How can a small protein grip a surface where aromatic rings, charged side chains and exposed backbone lie side by side? It must cover the nonpolar parts while finding partners for the polar groups it shuts away from water. That is the problem posed by this site, made mostly of loops, on the tryptophan-rich protein from Nostoc. Every structure and outcome here is computed, and none has been measured in an experiment.

Target sequence: MTKKQKFPYLLGSKWTAQKKVDGWRHFQVVNRKNQGKWVYAEMVAACDPKVRFWINAKLLQDNSQWQAGWQTLQQIDELQQS

Starting minibinder, 94 residues: MSEIEKKVEELKKKGYEIIKLRKVKKGNTLEEIYVAIKGNRVVLAVSREGFADVRGFKASKKALKKLRKLKKEGIDENKSVEEIVSEVRKILKQ

The binder meets the target with its third and fourth strands and its first and third helices. Each mutant is made from the best design so far, initially the starting design, and compared with it.

What happens with D53L+R55K, both on the fourth strand?

Result: The mutant ranks far worse, and no reliable complex is predicted. D53 hydrogen-bonds to the backbone of target R25 and H26 and to the H26 side chain, which a leucine side chain cannot do. R55 forms salt bridges with target D22 and D48; lysine keeps the charge but offers fewer hydrogen bonds. Either change could be responsible.

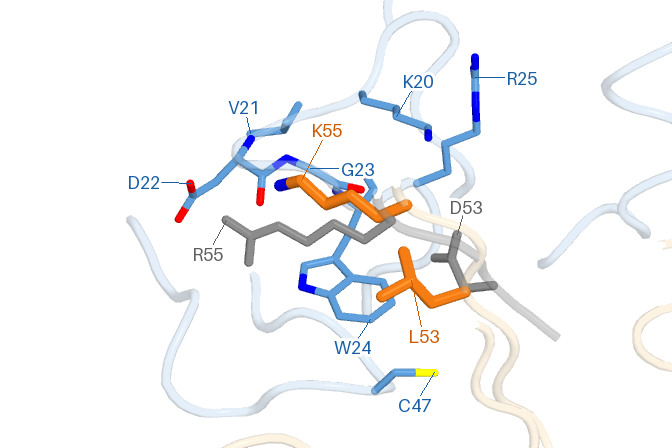
D53L+R55K laid onto the earlier pose, with old side chains gray, new ones orange and target residues, including D22, W24 and R25, blue. Dashes in these pictures mark polar contacts in a single prediction; the text counts only contacts that most of the models share.

How does D53Y+E82L fare, exchanging two acids for a ring and an aliphatic chain?

Result: Predicted binding is greatly reduced, and the binder's placement becomes uncertain. Tyrosine may be too bulky for the polar niche around D53, although the third helix also changes where E82 rests against target P49.

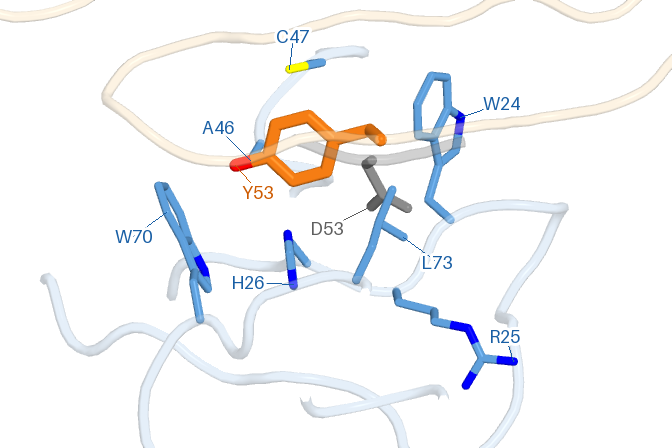
D53Y beside target W24, R25 and H26.

What about R48D+F51P, on the third and fourth strands?

Result: This pair is far inferior by the score and yields no dependable pose. R48 hydrogen-bonds to the backbone of target A46, while F51 lies against target H26, A46, C47 and W70. Aspartate cannot donate that bond, and proline removes the aromatic ring and probably distorts the strand.

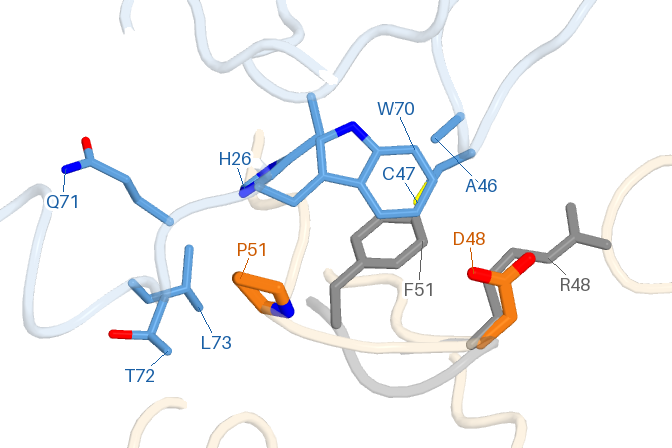
R48D+F51P overlaid on the earlier pose, near target H26, A46, C47 and W70.

Is there room for larger side chains in V46R+A52V?

Result: The predicted effect is strongly negative, with no clear docking arrangement. V46 touches target C47, and A52 touches target L73 while bonding through its backbone to target H26. Forcing a long, charged arginine into a small nonpolar contact is one plausible cause.

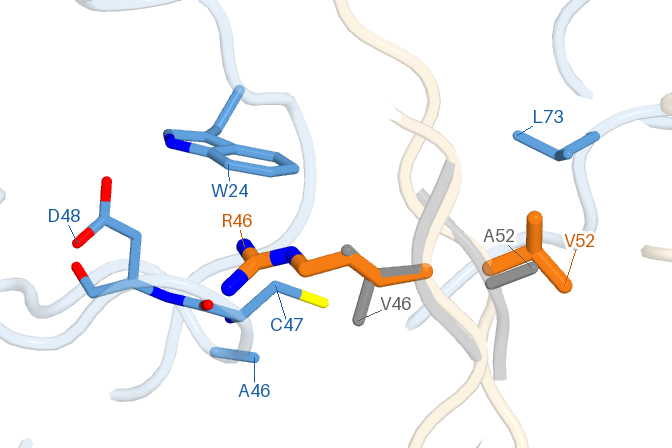
V46R+A52V on the earlier pose, with target W24, C47 and L73.

What does A52L+V85L do, placing leucines on the fourth strand and third helix?

Result: Predicted binding is essentially unchanged, and the mutant is not kept. L52 still touches target L73 but loses the backbone bond to target H26, and residue 85 shifts from target D48 to C47. Binder R89 gains a bond to the backbone of that cysteine, while R55 loses its salt bridge to target D22. Gains and losses may roughly cancel.

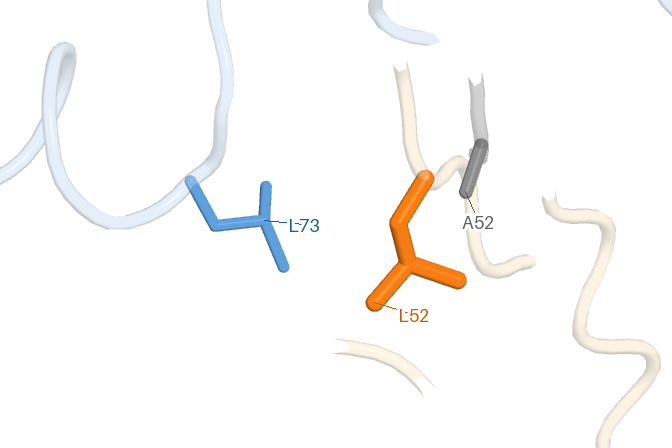
A52L next to target L73.

How does the fourth strand respond to F51V+D53G+R55Y?

Result: The mutant ranks much worse and cannot be placed with confidence. It gives up the aromatic packing of F51, the side-chain hydrogen bonds of D53 and the salt bridges of R55 at once, so their costs cannot be separated.

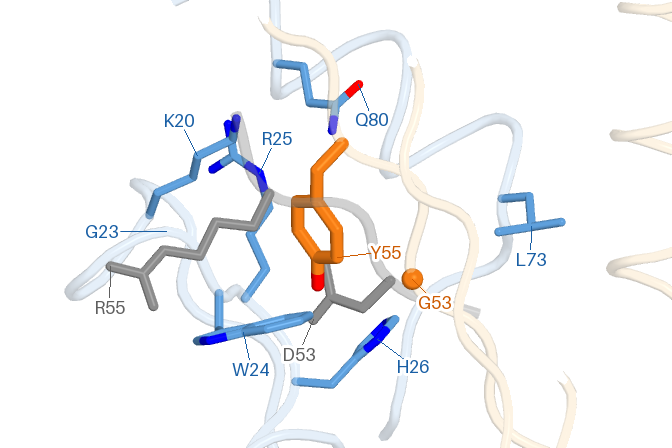
D53G+R55Y with target G23, W24, R25 and H26.

Can a small, neutral, polar residue stand in for aspartate in D53T+V85L?

Result: The pair is predicted to be very harmful, leaving no trustworthy pose. Since V85L was tolerated alongside A52L, suspicion falls on threonine, whose single hydroxyl probably cannot reproduce the carboxylate's bonds to target R25 and H26.

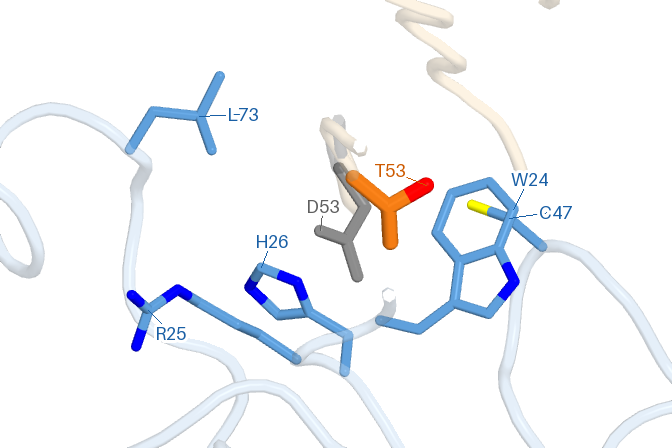
D53T set onto the earlier pose by target W24, R25 and H26.

What if two side chains each grow by one carbon, as in D53E+V85I?

Result: The mutant ranks worse. E53 still bonds to the target's R25 backbone and H26 side chain but loses the H26 backbone. Residue 85 moves from target D48 to C47, and binder K7, L44 and R55 lose contacts with target L73, W24 and D22, respectively. The added length may nudge this interface out of alignment.

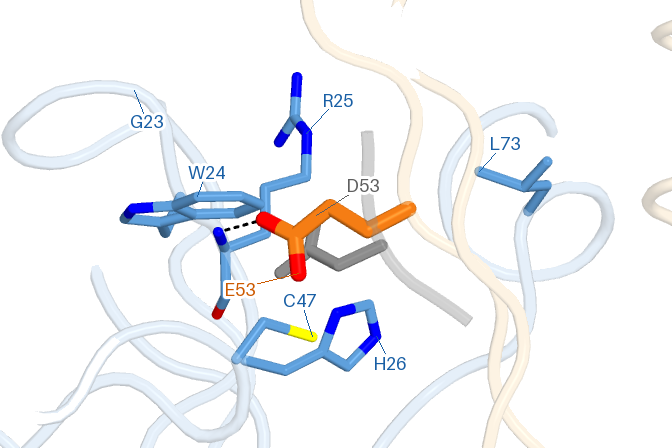
D53E among target W24, R25, H26 and C47.

How do the strands take L44T+F51W+A52M?

Result: Predicted binding is sharply reduced, and no convincing complex emerges. Threonine offers less nonpolar surface where L44 meets target W24. Tryptophan may crowd the space F51 fills, and methionine adds bulk beside target L73.

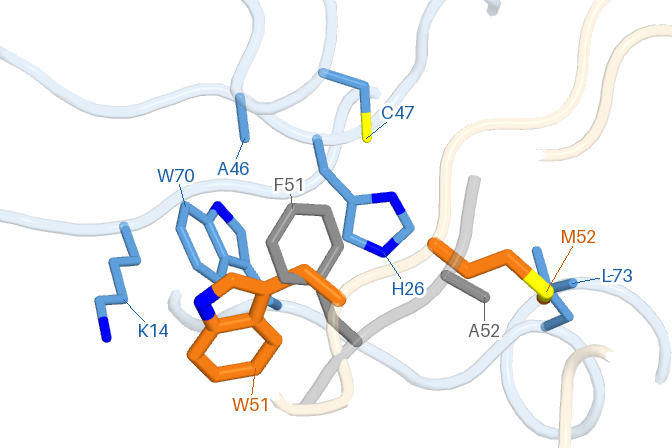
F51W+A52M superposed on the earlier pose, near target H26, W70 and L73.

What comes of changing both contacting helices with E3I+V85Y?

Result: The mutant is far inferior by the score, with its pose unresolved. E3 lies against target T72 and L73 and hydrogen-bonds to the L73 backbone, a role isoleucine's side chain cannot fill. Tyrosine may also be too large where V85 meets target D48.

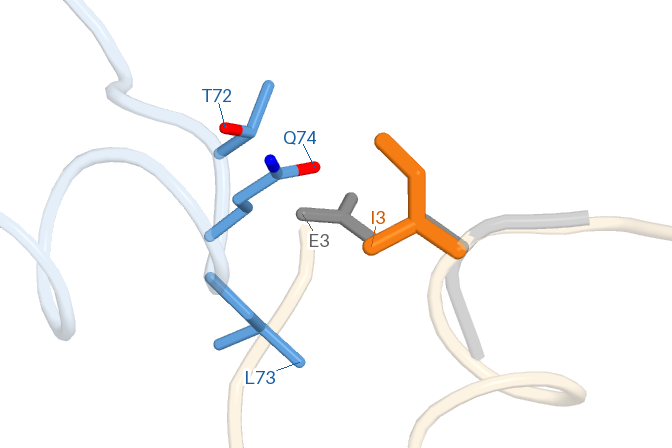
E3I on the earlier pose, beside target T72, L73 and Q74.

And what of D53L+R89Y, which removes one charge of each sign?

Result: It ranks far worse, without a reliable bound structure. The side-chain chemistry behind the hydrogen bonds of D53 is gone, as is the charge that pairs R89 with target D48. Both losses could matter.

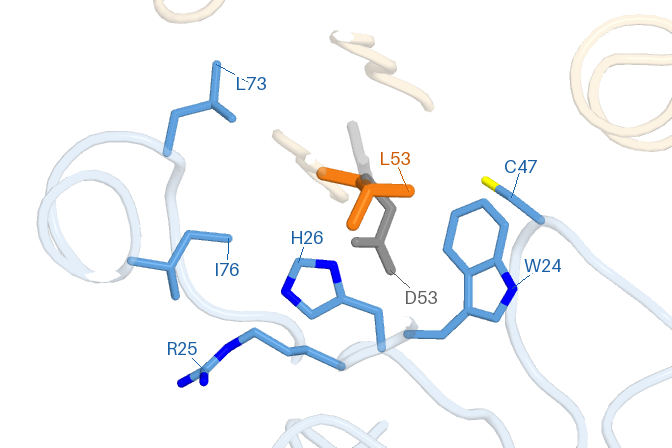
D53L facing target W24, R25 and H26.

What happens when two charged residues become amides in R55Q+E82Q?

Result: Predicted binding is improved, and this becomes the best design so far. Q55 gives up the salt bridges to target D22 and D48, but stays against target G23 and W24 and bonds to the G23 backbone. Q82 still touches target P49, while binder V46 and V85 gain contact with target W24. In this design binder R89 pairs with both target acids, which may make an arginine at 55 unnecessary, though the credit belongs to the two replacements jointly.

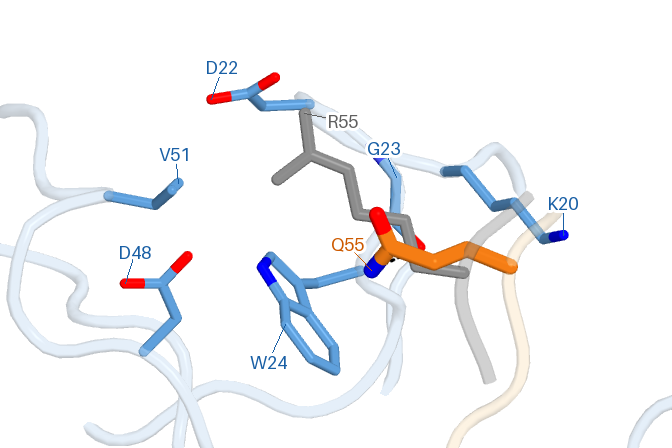
R55Q with target D22, G23, W24 and D48.

With both glutamines carried forward, how does V85L+R89K fare?

Result: The predicted effect is strongly negative. R89 reaches target D22, W24 and D48, whereas K89 keeps only the D48 salt bridge. L85 loses valine's contact with target W24, and binder F51 comes away from target A46 and C47. Lysine's lack of a broad, flat guanidinium group may explain part of the drop.

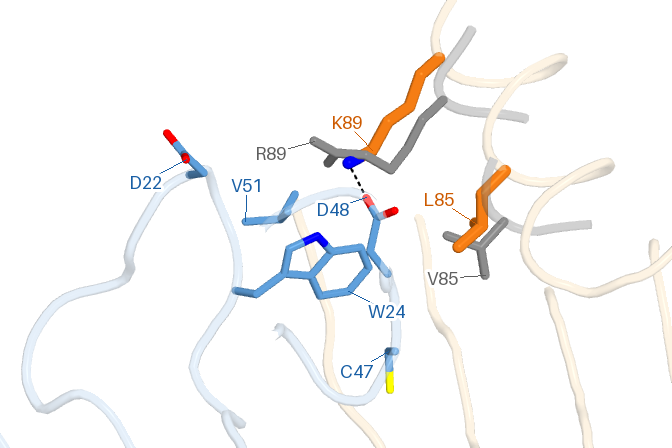
V85L+R89K near target D22, W24 and D48.

What about adding aromatic rings with V54W+R89Y?

Result: The mutant ranks much worse. W54 keeps the backbone bond to target K20 but leans on that lysine instead of target L73. Y89 hydrogen-bonds to target D48, without the salt bridges or the reach to target D22 and W24. Binder Q55 also loses its bond to target G23, suggesting a looser hold on this loop.

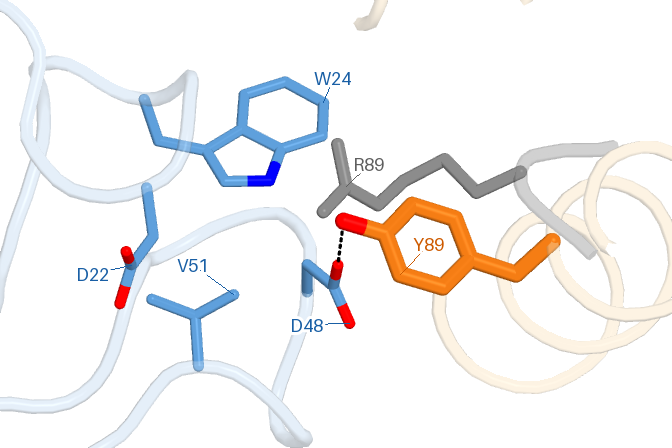
R89Y beside target D22, W24 and D48.

What does R22K+D53E do, changing side-chain shape while keeping both charges?

Result: The mutant is superior by the score, and both replacements are kept. Binder residue 22, on the first strand, has no lasting target contact before or after. E53 retains all of aspartate's hydrogen bonds, binder E49 gains a salt bridge to target K14, and binder V81 meets target C47, though V46 leaves target W24. D53E ranked worse when paired with V85I in the starting design, so its value seems to depend on the surrounding residues.

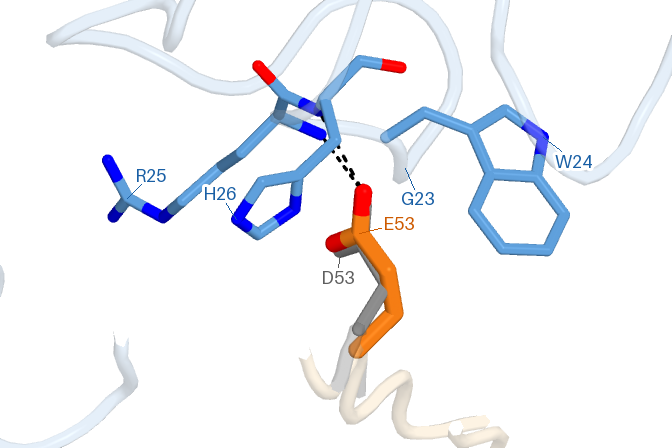
D53E against target G23, W24, R25 and H26.

How does this design respond to E53Y+R89K?

Result: The pair is predicted to be very harmful, and no settled pose is found. It removes the carboxylate that bonds to target R25 and H26, along with the arginine spanning target D22 and D48. Both new residues have appeared in other poorly ranked mutants, so either may be at fault.

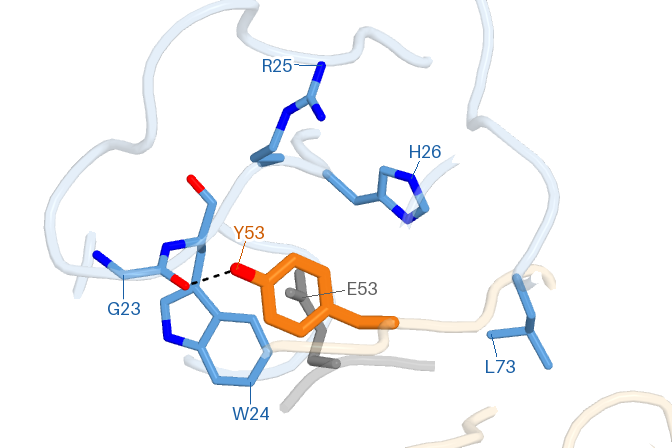
E53Y near target W24, R25 and H26.

What follows from F51N+A52V+Q55G, all along the fourth strand?

Result: Predicted binding is greatly reduced, with the docking left in doubt. Asparagine puts a small polar group where F51 covers target H26 and W70, and valine adds branching beside target L73. Glycine removes the side chain lying on target G23 and W24. Lost packing is a likely contributor.

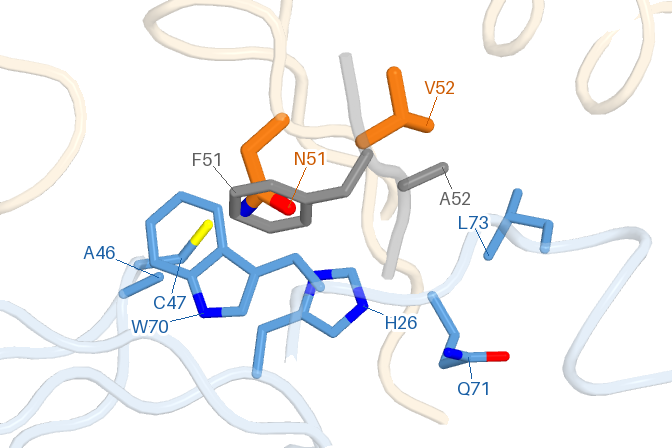
F51N+A52V with target H26, C47, W70 and L73.

What is the effect of redistributing charge with E53N+V85R+K93Y?

Result: The mutant ranks far worse and has no credible bound arrangement. Asparagine lacks the charge and reach of E53, and arginine brings bulk and charge to the contact between V85 and target W24. Tyrosine cannot keep the salt bridge from K93 to target D22. Any of these could contribute.

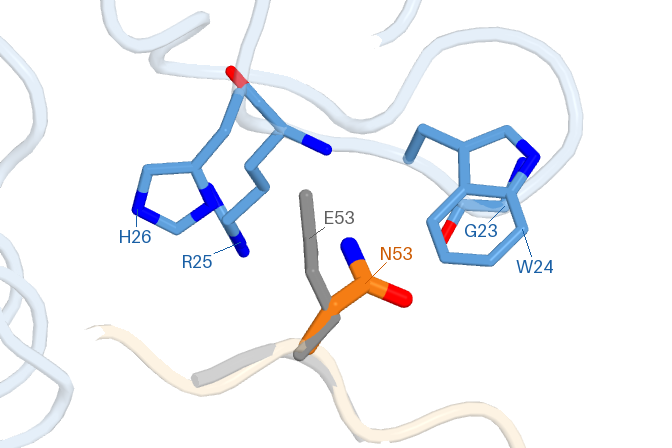
E53N overlaid on the earlier pose, by target W24, R25 and H26.

What about K13E+N40D+G56P, in the first helix, a loop and the fourth strand?

Result: The predicted effect is positive, and all three are kept. None of the old residues touches the target steadily, and of the new ones only P56 grazes it, at target K20. The contacts do not explain the gain; a stiffer backbone or a more negative overall charge might.

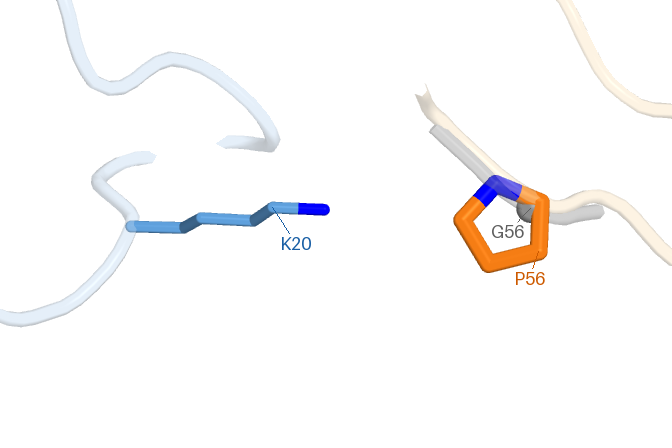
G56P near target K20.

The best design overall carries K13E+R22K+N40D+D53E+R55Q+G56P+E82Q and ranks far better than the start, with a confidently predicted interface.

Final sequence: MSEIEKKVEELKEKGYEIIKLKKVKKGNTLEEIYVAIKGDRVVLAVSREGFAEVQPFKASKKALKKLRKLKKEGIDENKSVQEIVSEVRKILKQ

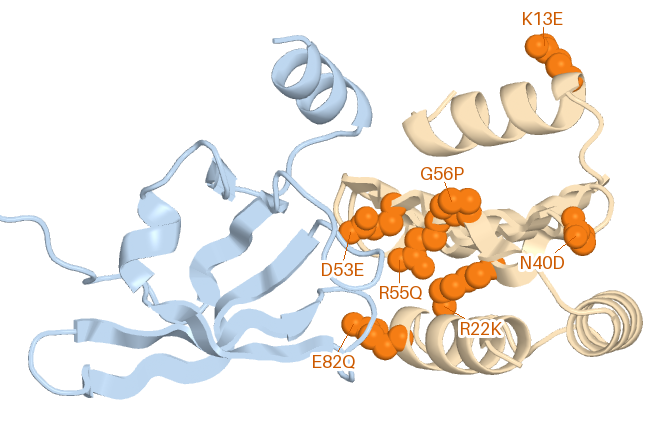
The whole final complex, with the target pale blue, the binder pale orange and side chains that differ from the start as orange spheres.

The predictions favor a binder whose fourth strand presents phenylalanine at 51 to target H26, A46, C47 and W70, and a carboxylate at 53 to target R25 and H26. Aspartate or glutamate can serve, depending on context. Glutamine at 55 suits target G23 and W24, while the backbone at 54 bonds to target K20.

On the third helix, they favor arginine at 89 to span target D22 and D48 and lie against W24, supported by a compact valine at 85, glutamine at 82 and lysine at 93. Around this core, binder E3 and R48 bond to target backbone, and binder E49 pairs with target K14.

Because replacements always came in groups, the warnings about single positions are inferences. The predictions argue against an uncharged residue at 53, against exchanging F51 for a smaller residue or tryptophan, against tyrosine or arginine at 85, and against replacing R89, even with lysine.